User: A lysine on one strand of the target sits beneath the antibody's heavy CDR-H3 loop. The target is a DUF3630 family protein from Gammaproteobacteria, possibly one domain of it, and the binder is an Fv.

Target: MTRSVTGRLKEDPKVIVERLVRLADKHDVEFEGDSEKGYAKGKGFHVEYLVVGESCTLTVTKKPLLIPWSLVESQLEKLFND

Starting Fv: VH: EVQLVESGGGLVQPGGSLRLSCAASGFDISFYKLHWVRQAPGKGLEWVAYIRPRSGKTYYADSVKGRFTISADTSKNTAYLQMNSLRAEDTAVYYCARMDLFSSETLSNEVYWGQGTLVTVSS VL: DIQMTQSPSSLSASVGDRVTITCRASQSIDDDLAWYQQKPGKAPKLLIYSATRLQSGVPSRFSGSRSGTDFTLTISSLQPEDFATYYCQQYETGPPWTFGQGTKVEIK

The two are predicted to dock like this:
Amino acid sequence: MTRSVTGRLKEDPKVIVERLVRLADKHDVEFEGDSEKGYAKGKGFHVEYLVVGESCTLTVTKKPLLIPWSLVESQLEKLFND
Amino acid sequence: EVQLVESGGGLVQPGGSLRLSCAASGFDISFYKLHWVRQAPGKGLEWVAYIRPRSGKTYYADSVKGRFTISADTSKNTAYLQMNSLRAEDTAVYYCARMDLFSSETLSNEVYWGQGTLVTVSS
Amino acid sequence: DIQMTQSPSSLSASVGDRVTITCRASQSIDDDLAWYQQKPGKAPKLLIYSATRLQSGVPSRFSGSRSGTDFTLTISSLQPEDFATYYCQQYETGPPWTFGQGTKVEIK
Repeated sequence: MTRSVTGRLKEDPKVIVERLVRLADKHDVEFEGDSEKGYAKGKGFHVEYLVVGESCTLTVTKKPLLIPWSLVESQLEKLFND
Repeated sequence: EVQLVESGGGLVQPGGSLRLSCAASGFDISFYKLHWVRQAPGKGLEWVAYIRPRSGKTYYADSVKGRFTISADTSKNTAYLQMNSLRAEDTAVYYCARMDLFSSETLSNEVYWGQGTLVTVSS
Repeated sequence: DIQMTQSPSSLSASVGDRVTITCRASQSIDDDLAWYQQKPGKAPKLLIYSATRLQSGVPSRFSGSRSGTDFTLTISSLQPEDFATYYCQQYETGPPWTFGQGTKVEIK
């Protein structure tokens, strides 16, 4: 089961990726990718992203069992409505 | 077109050292993990190490920890495997690989292997 | 470290046979398992990822399945080009990533 949200990026994808790489290394989260696509794994989550132009699609492909999908979906939607 | 080309293999005596190179083209290595995987003659595949070139984060298999060092030079788009204190059991074809496996059907996997370079550790 | 126990180490089969190869993980790896095919002198080729998903361009006679920590590669009707060695690989979060020992599929 997967859930996706698509929204517009508010910053340059290259800047976002550089920040995410540093955060992932600091928190021992596996992150791989560039300004176009990639993934993050950690804390029971597997999240993938795809950037086309200014649009970004986030897809959660794994979540911890005890976290409901409704919470995951709401958090993903908040990333783009901020 | 994505390519990975290994070089630097050869014959070396036990206890010796050798440095392998993995020259990448068609993509920027600073954004991807690069792996070394080896295969002894007639044997199976054994993962050896990977590096994330941008951060410099590295991981090693227990069988090579302390003897092998993986590194990268992003300005040359090249990864390296420095092999020290070589043993006969290190004899293998060494592959450089990029293995980006995605779960989403909308993203294609990016799995690329080089042709391999042979390292022979023998008296 | 997560160990992948692959069986059988070799098998003999005829064209048209159904072939089954198994891997067992020493602990949970979720669905983070890939299957590769390797022919002599060549680098491995990805067949299956996420335990059950067929890589683009791979014939539909190949399929993967999972039951807990047991994973299976099935070739429904073996073809002449399928005589090769097959490896499973776990890639669950964090190193080390590990391969099974391999299964050589030979012509009977």

How do they meet?

Advisor: Every structure and binding effect here comes from computation, with no experiment behind it. Numbering runs sequentially along each chain. That lysine, Lys37, pairs with heavy Glu110 and lies against heavy Phe102 and Leu107. Heavy CDR-H1 and CDR-H2 face an acidic stretch of the target, while the light chain reaches its Lys41 and Lys62.

User: The starting design is the incumbent, the best so far. What do heavy R52N and S103G do?

Advisor: The pair is predicted to be harmless, but no help. Heavy Asn52 hydrogen-bonds to target Glu30, which arginine only grazes. Heavy Gly103 gives up packing on target Thr61 but keeps the backbone bond to Glu48. The incumbent stays.

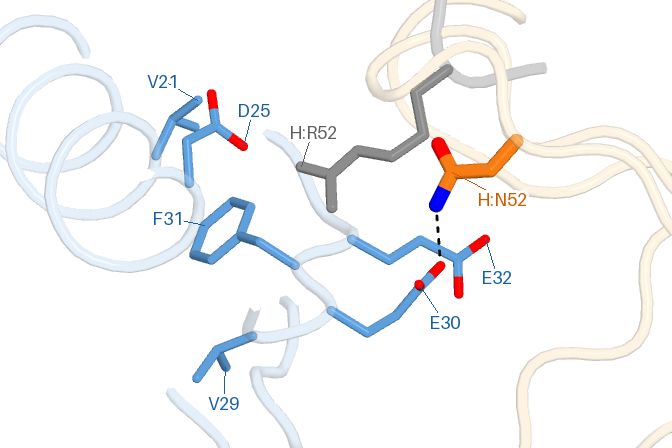
Heavy R52N near target Glu30, Phe31 and Glu32, with the old side chain gray, the new one orange and the target blue. Each close-up shows one of several predicted models, with close polar atoms joined by dashes; the text counts only contacts that most of the models share.

User: And heavy Y32T with light D31S?

Advisor: This step scores level with the incumbent, which stays. The shorter threonine loses the tyrosine's hydrogen bond to target Asp34, and light Ser31 loses a faint contact with target Lys62. Neither contact seems essential.

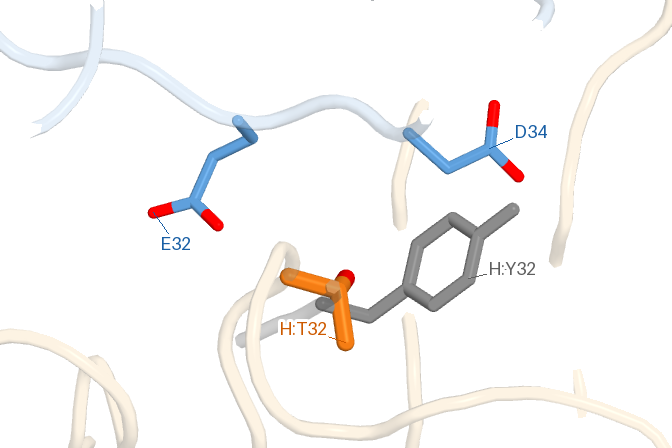
Heavy Y32T with target Glu32 and Asp34.

User: What about heavy R52H with light T93E?

Advisor: The modelled interface improves, making this the incumbent. Heavy His52 only brushes target Phe31 and Glu32, and light Glu93 trades packing on target Lys41 for a slight touch on His46. These contacts do not explain the gain.

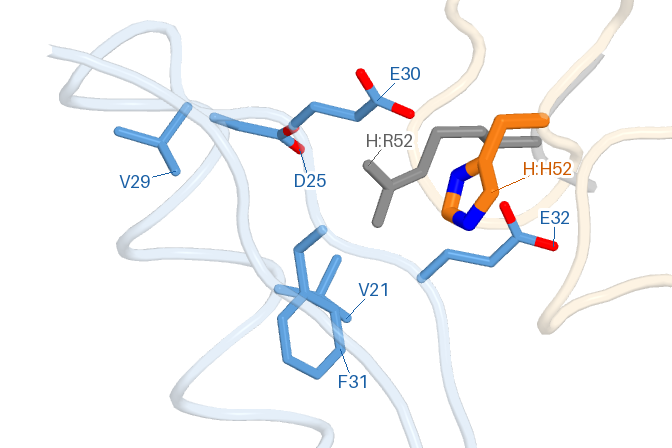
Heavy R52H near target Glu30, Phe31 and Glu32.

User: How do heavy S103A and L107A fare?

Advisor: They score about the same and are set aside. Heavy Ala103 preserves serine's contacts with target Glu48 and Thr61, while heavy Ala107 no longer reaches target Leu50. New contacts from heavy His52 and Lys57 may compensate.

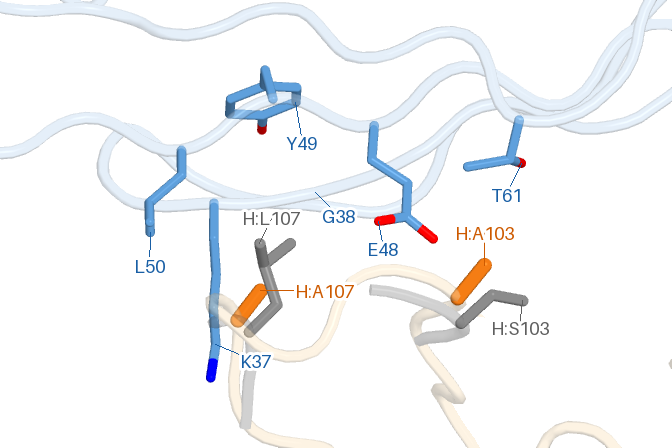
Heavy S103A and L107A with target Lys37, Glu48, Leu50 and Thr61.

User: Heavy K33R with S104Q?

Advisor: Predicted binding holds steady, as does the incumbent. Heavy Arg33 keeps lysine's salt bridges to target Glu30 and Glu32 but loses its bond to Tyr39. Heavy Gln104 still bonds to target Glu48 and also reaches Thr59.

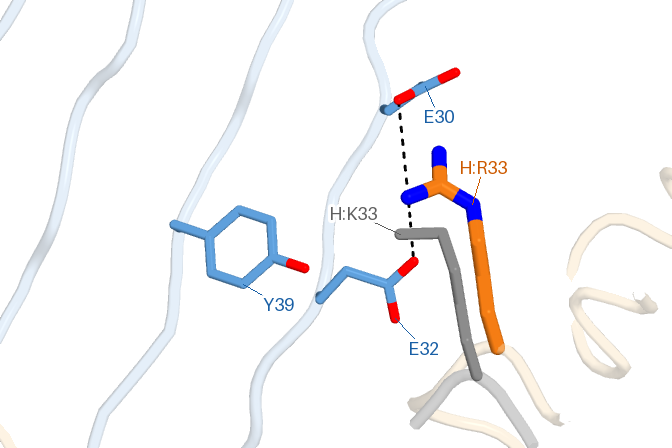
Heavy K33R with target Glu30, Glu32 and Tyr39.

User: What happens with heavy D100Y and light Y91D?

Advisor: This design is predicted to bind more tightly and becomes the incumbent. Heavy Asp100 puts a negative charge beside target Glu32. Tyrosine instead packs on Glu32, Gly33, Lys37 and Tyr39 and hydrogen-bonds to the Lys37 backbone, plausibly replacing repulsion with a snug fit. Light Asp91 turns a faint contact with target Lys41 into a backbone hydrogen bond, so either replacement may contribute.

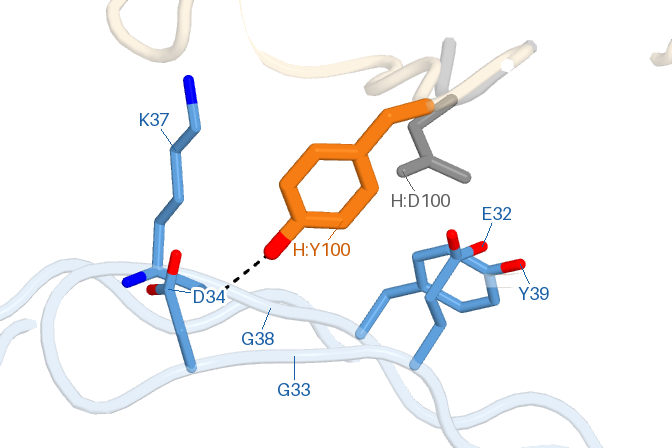
Heavy D100Y with target Glu32, Gly33, Lys37 and Tyr39.

User: And heavy Y100R with L107D?

Advisor: The modelled interface deteriorates sharply, so both are dropped. Neither new residue holds a steady target contact: the tyrosine's interactions vanish, along with leucine's packing on target Leu50. A carboxylate probably suits that nonpolar spot poorly.

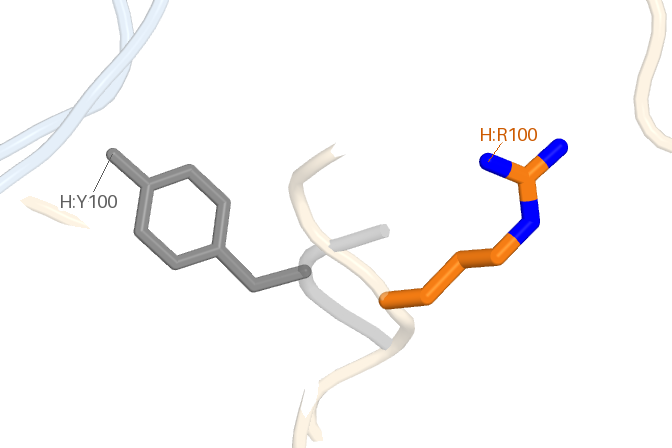
Heavy Y100R, with the old binder laid onto the new pose.

User: How about light D32L with G94P?

Advisor: It scores below the incumbent. Light Leu32 loses aspartate's slight contact with target Lys62. Light Pro94 loses glycine's backbone bond to target Glu30, possibly because proline has no amide hydrogen. Heavy Tyr100 also lets go of target Lys37.

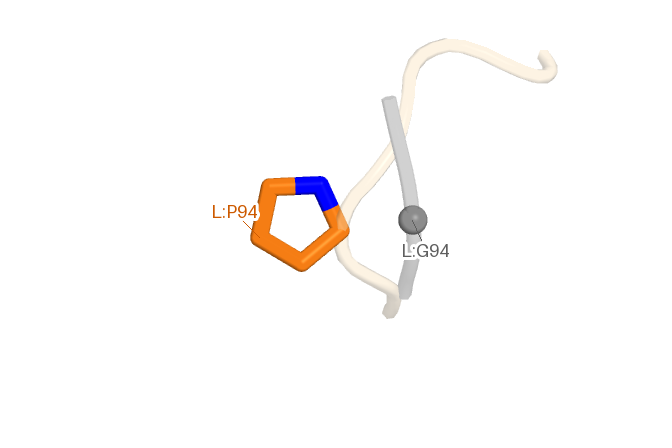
Light G94P, with the old binder laid onto the new pose.

User: What do heavy Y100H and S103P give?

Advisor: Much weaker predicted binding. The smaller histidine still packs on target Glu32 and Tyr39 but misses Gly33 and Lys37. Proline, unable to donate a backbone hydrogen bond, loses serine's bond to target Glu48 and also leaves Thr61. Either loss could be responsible.

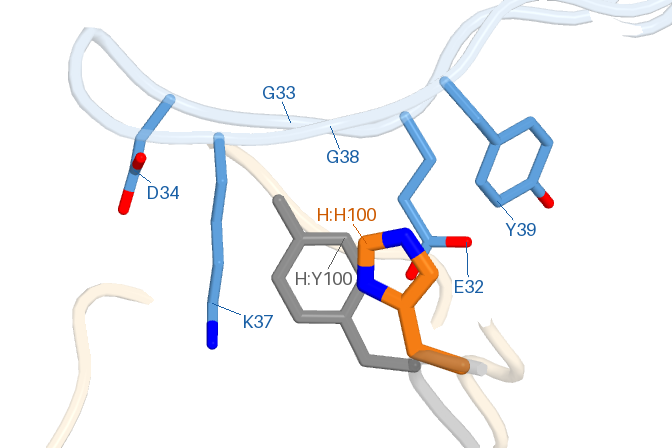
Heavy Y100H with target Glu32, Gly33, Lys37 and Tyr39.

User: Heavy Y32R and S108R?

Advisor: Together they are predicted to be harmful. Heavy Arg32 turns the hydrogen bond with target Asp34 into a salt bridge. Heavy Arg108 keeps the backbone bond to target Lys37 but loses serine's side-chain bond, and a positive charge may be unwelcome beside that lysine.

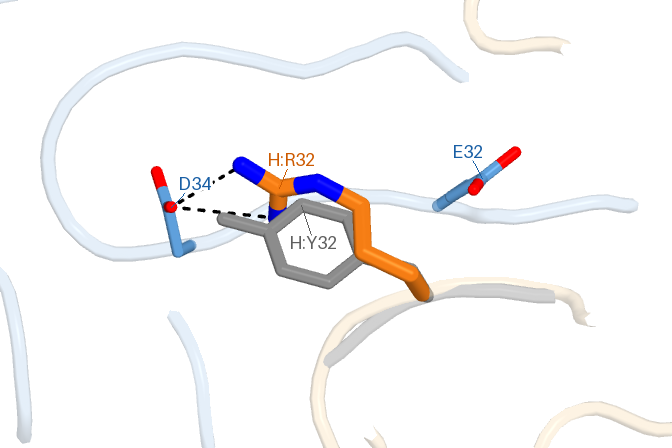
Heavy Y32R with target Glu32 and Asp34.

User: What about heavy H52K with S103N?

Advisor: This step scores far below the incumbent. Heavy Lys52 forms a salt bridge with target Glu30, which histidine lacks. Heavy Asn103 keeps serine's contacts and adds a bond to target His46. Some contacts elsewhere slip, but nothing clearly accounts for so large a fall.

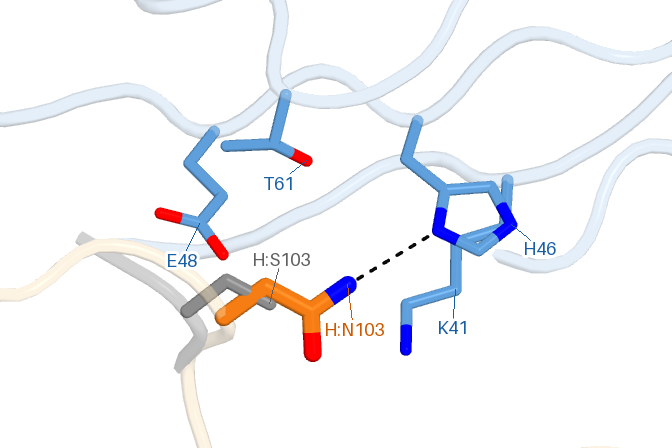
Heavy S103N with target His46, Glu48 and Thr61.

User: And heavy F31R with light D30W?

Advisor: The design is predicted to bind far more weakly. Heavy Arg31 exchanges packing on target Asp34 for a salt bridge to Glu18 and a backbone bond to Gly33. Light Trp30 forfeits aspartate's salt bridge to target Lys62 and finds no steady partner. Heavy Tyr100 also loses target Lys37, which may add to the cost.

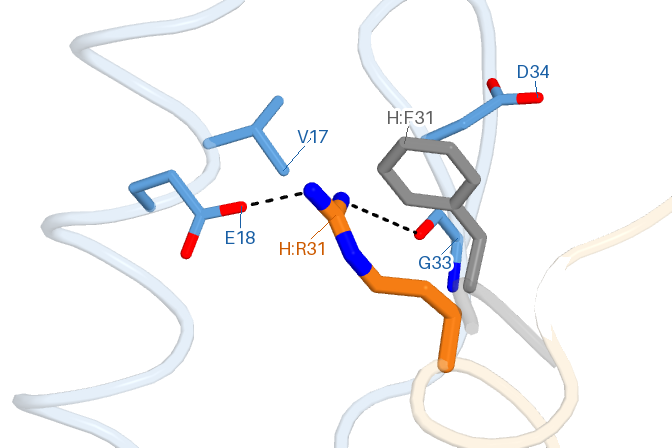
Heavy F31R with target Glu18, Gly33 and Asp34.

User: How do heavy R54N and F102Q turn out?

Advisor: The modelled interface deteriorates badly. Heavy Asn54 still packs on target Val21 but loses the salt bridge to Glu18. Phenylalanine lies across target Lys37, Gly38, Tyr39 and Glu48, whereas glutamine only skims Lys37 and Glu48. A flat ring probably covers the shallow surface over that glycine better.

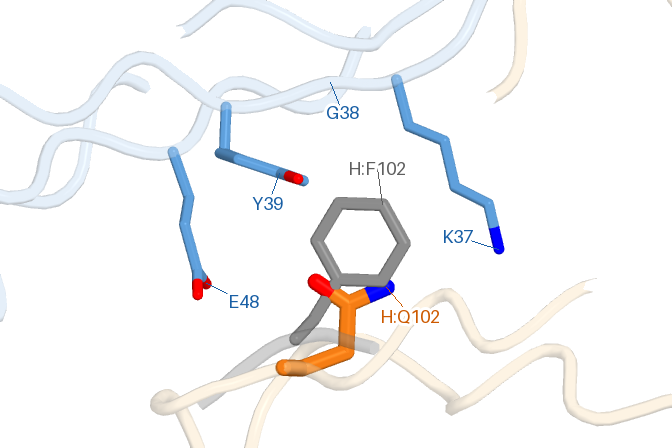
Heavy F102Q with target Lys37, Gly38, Tyr39 and Glu48.

User: Heavy L107F with light D30E?

Advisor: These replacements are predicted to be very harmful. Heavy Phe107 packs on target Leu50 as leucine does, but heavy Tyr100 loses target Lys37, perhaps because the bulkier ring shifts the loop. Light Glu30 keeps aspartate's charge, yet only packs on target Lys62, without the salt bridge.

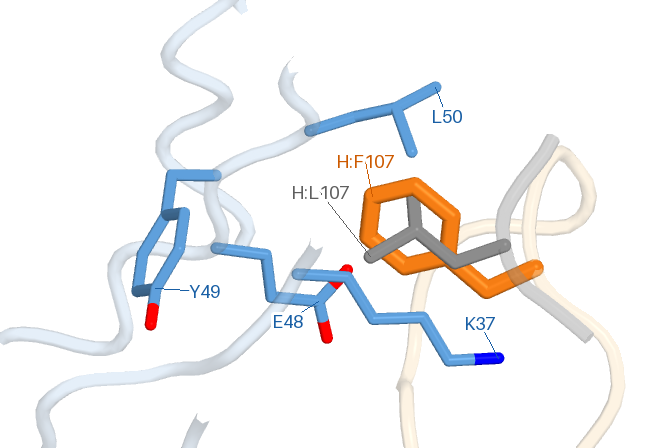
Heavy L107F with target Lys37, Glu48 and Leu50.

User: What do heavy F31D and S103I do?

Advisor: The result scores above the incumbent and replaces it. Heavy Asp31 packs on target Gly33 as well as Asp34. Heavy Ile103 keeps the Glu48 backbone bond and extends packing from target Thr61 to His46, plausibly filling space that serine leaves. Heavy Tyr100 also gains a bond to the target Asp34 backbone. The credit cannot be divided.

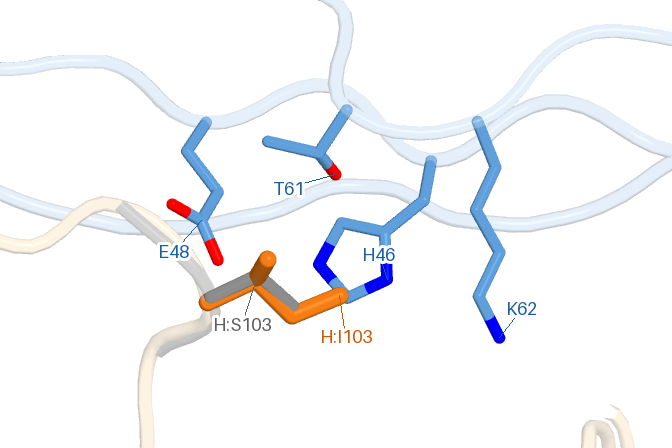
Heavy S103I with target His46, Glu48 and Thr61.

User: Which design is best overall?

Advisor: That one, carrying heavy F31D, R52H, D100Y and S103I with light Y91D and T93E. Its interface is confidently modelled, and it is predicted to bind far more tightly than the start.

Its sequence: VH: EVQLVESGGGLVQPGGSLRLSCAASGFDISDYKLHWVRQAPGKGLEWVAYIHPRSGKTYYADSVKGRFTISADTSKNTAYLQMNSLRAEDTAVYYCARMYLFISETLSNEVYWGQGTLVTVSS VL: DIQMTQSPSSLSASVGDRVTITCRASQSIDDDLAWYQQKPGKAPKLLIYSATRLQSGVPSRFSGSRSGTDFTLTISSLQPEDFATYYCQQDEEGPPWTFGQGTKVEIK

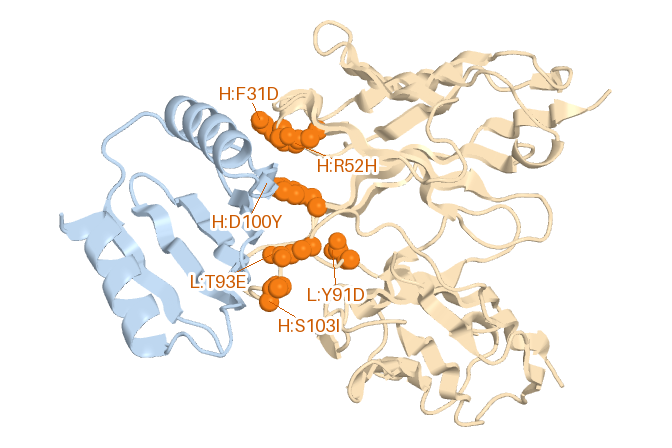
The final complex, target pale blue and binder pale orange, with side chains that differ from the start as orange spheres.

User: What does this target want from a binder?

Advisor: Replacements come in pairs, so single-position lessons are inferences. The predictions favor a CDR-H3 fitted around target Lys37: tyrosine at heavy 100 bonding to its backbone, phenylalanine at 102 lying over it and Gly38, serine at 108 bonding to it and glutamate at 110 pairing with its charge. Heavy 103 and 104 should keep their backbone bonds to target Glu48, with isoleucine favored at 103 and a modest nonpolar side chain at 107.

Around that core, they favor a positive residue at heavy 33 facing target Glu30, aspartate at heavy 31, histidine at heavy 52, and aspartates at light 30 and 32 facing target Lys62. They disfavor an acid at heavy 100, proline where the backbone makes a hydrogen bond, and changes that pull heavy Tyr100 off target Lys37. Adding positive residues just to pair with the target's acids also looks unpromising: the new salt bridges from heavy 31, 32 and 52 all come in designs predicted to bind more weakly.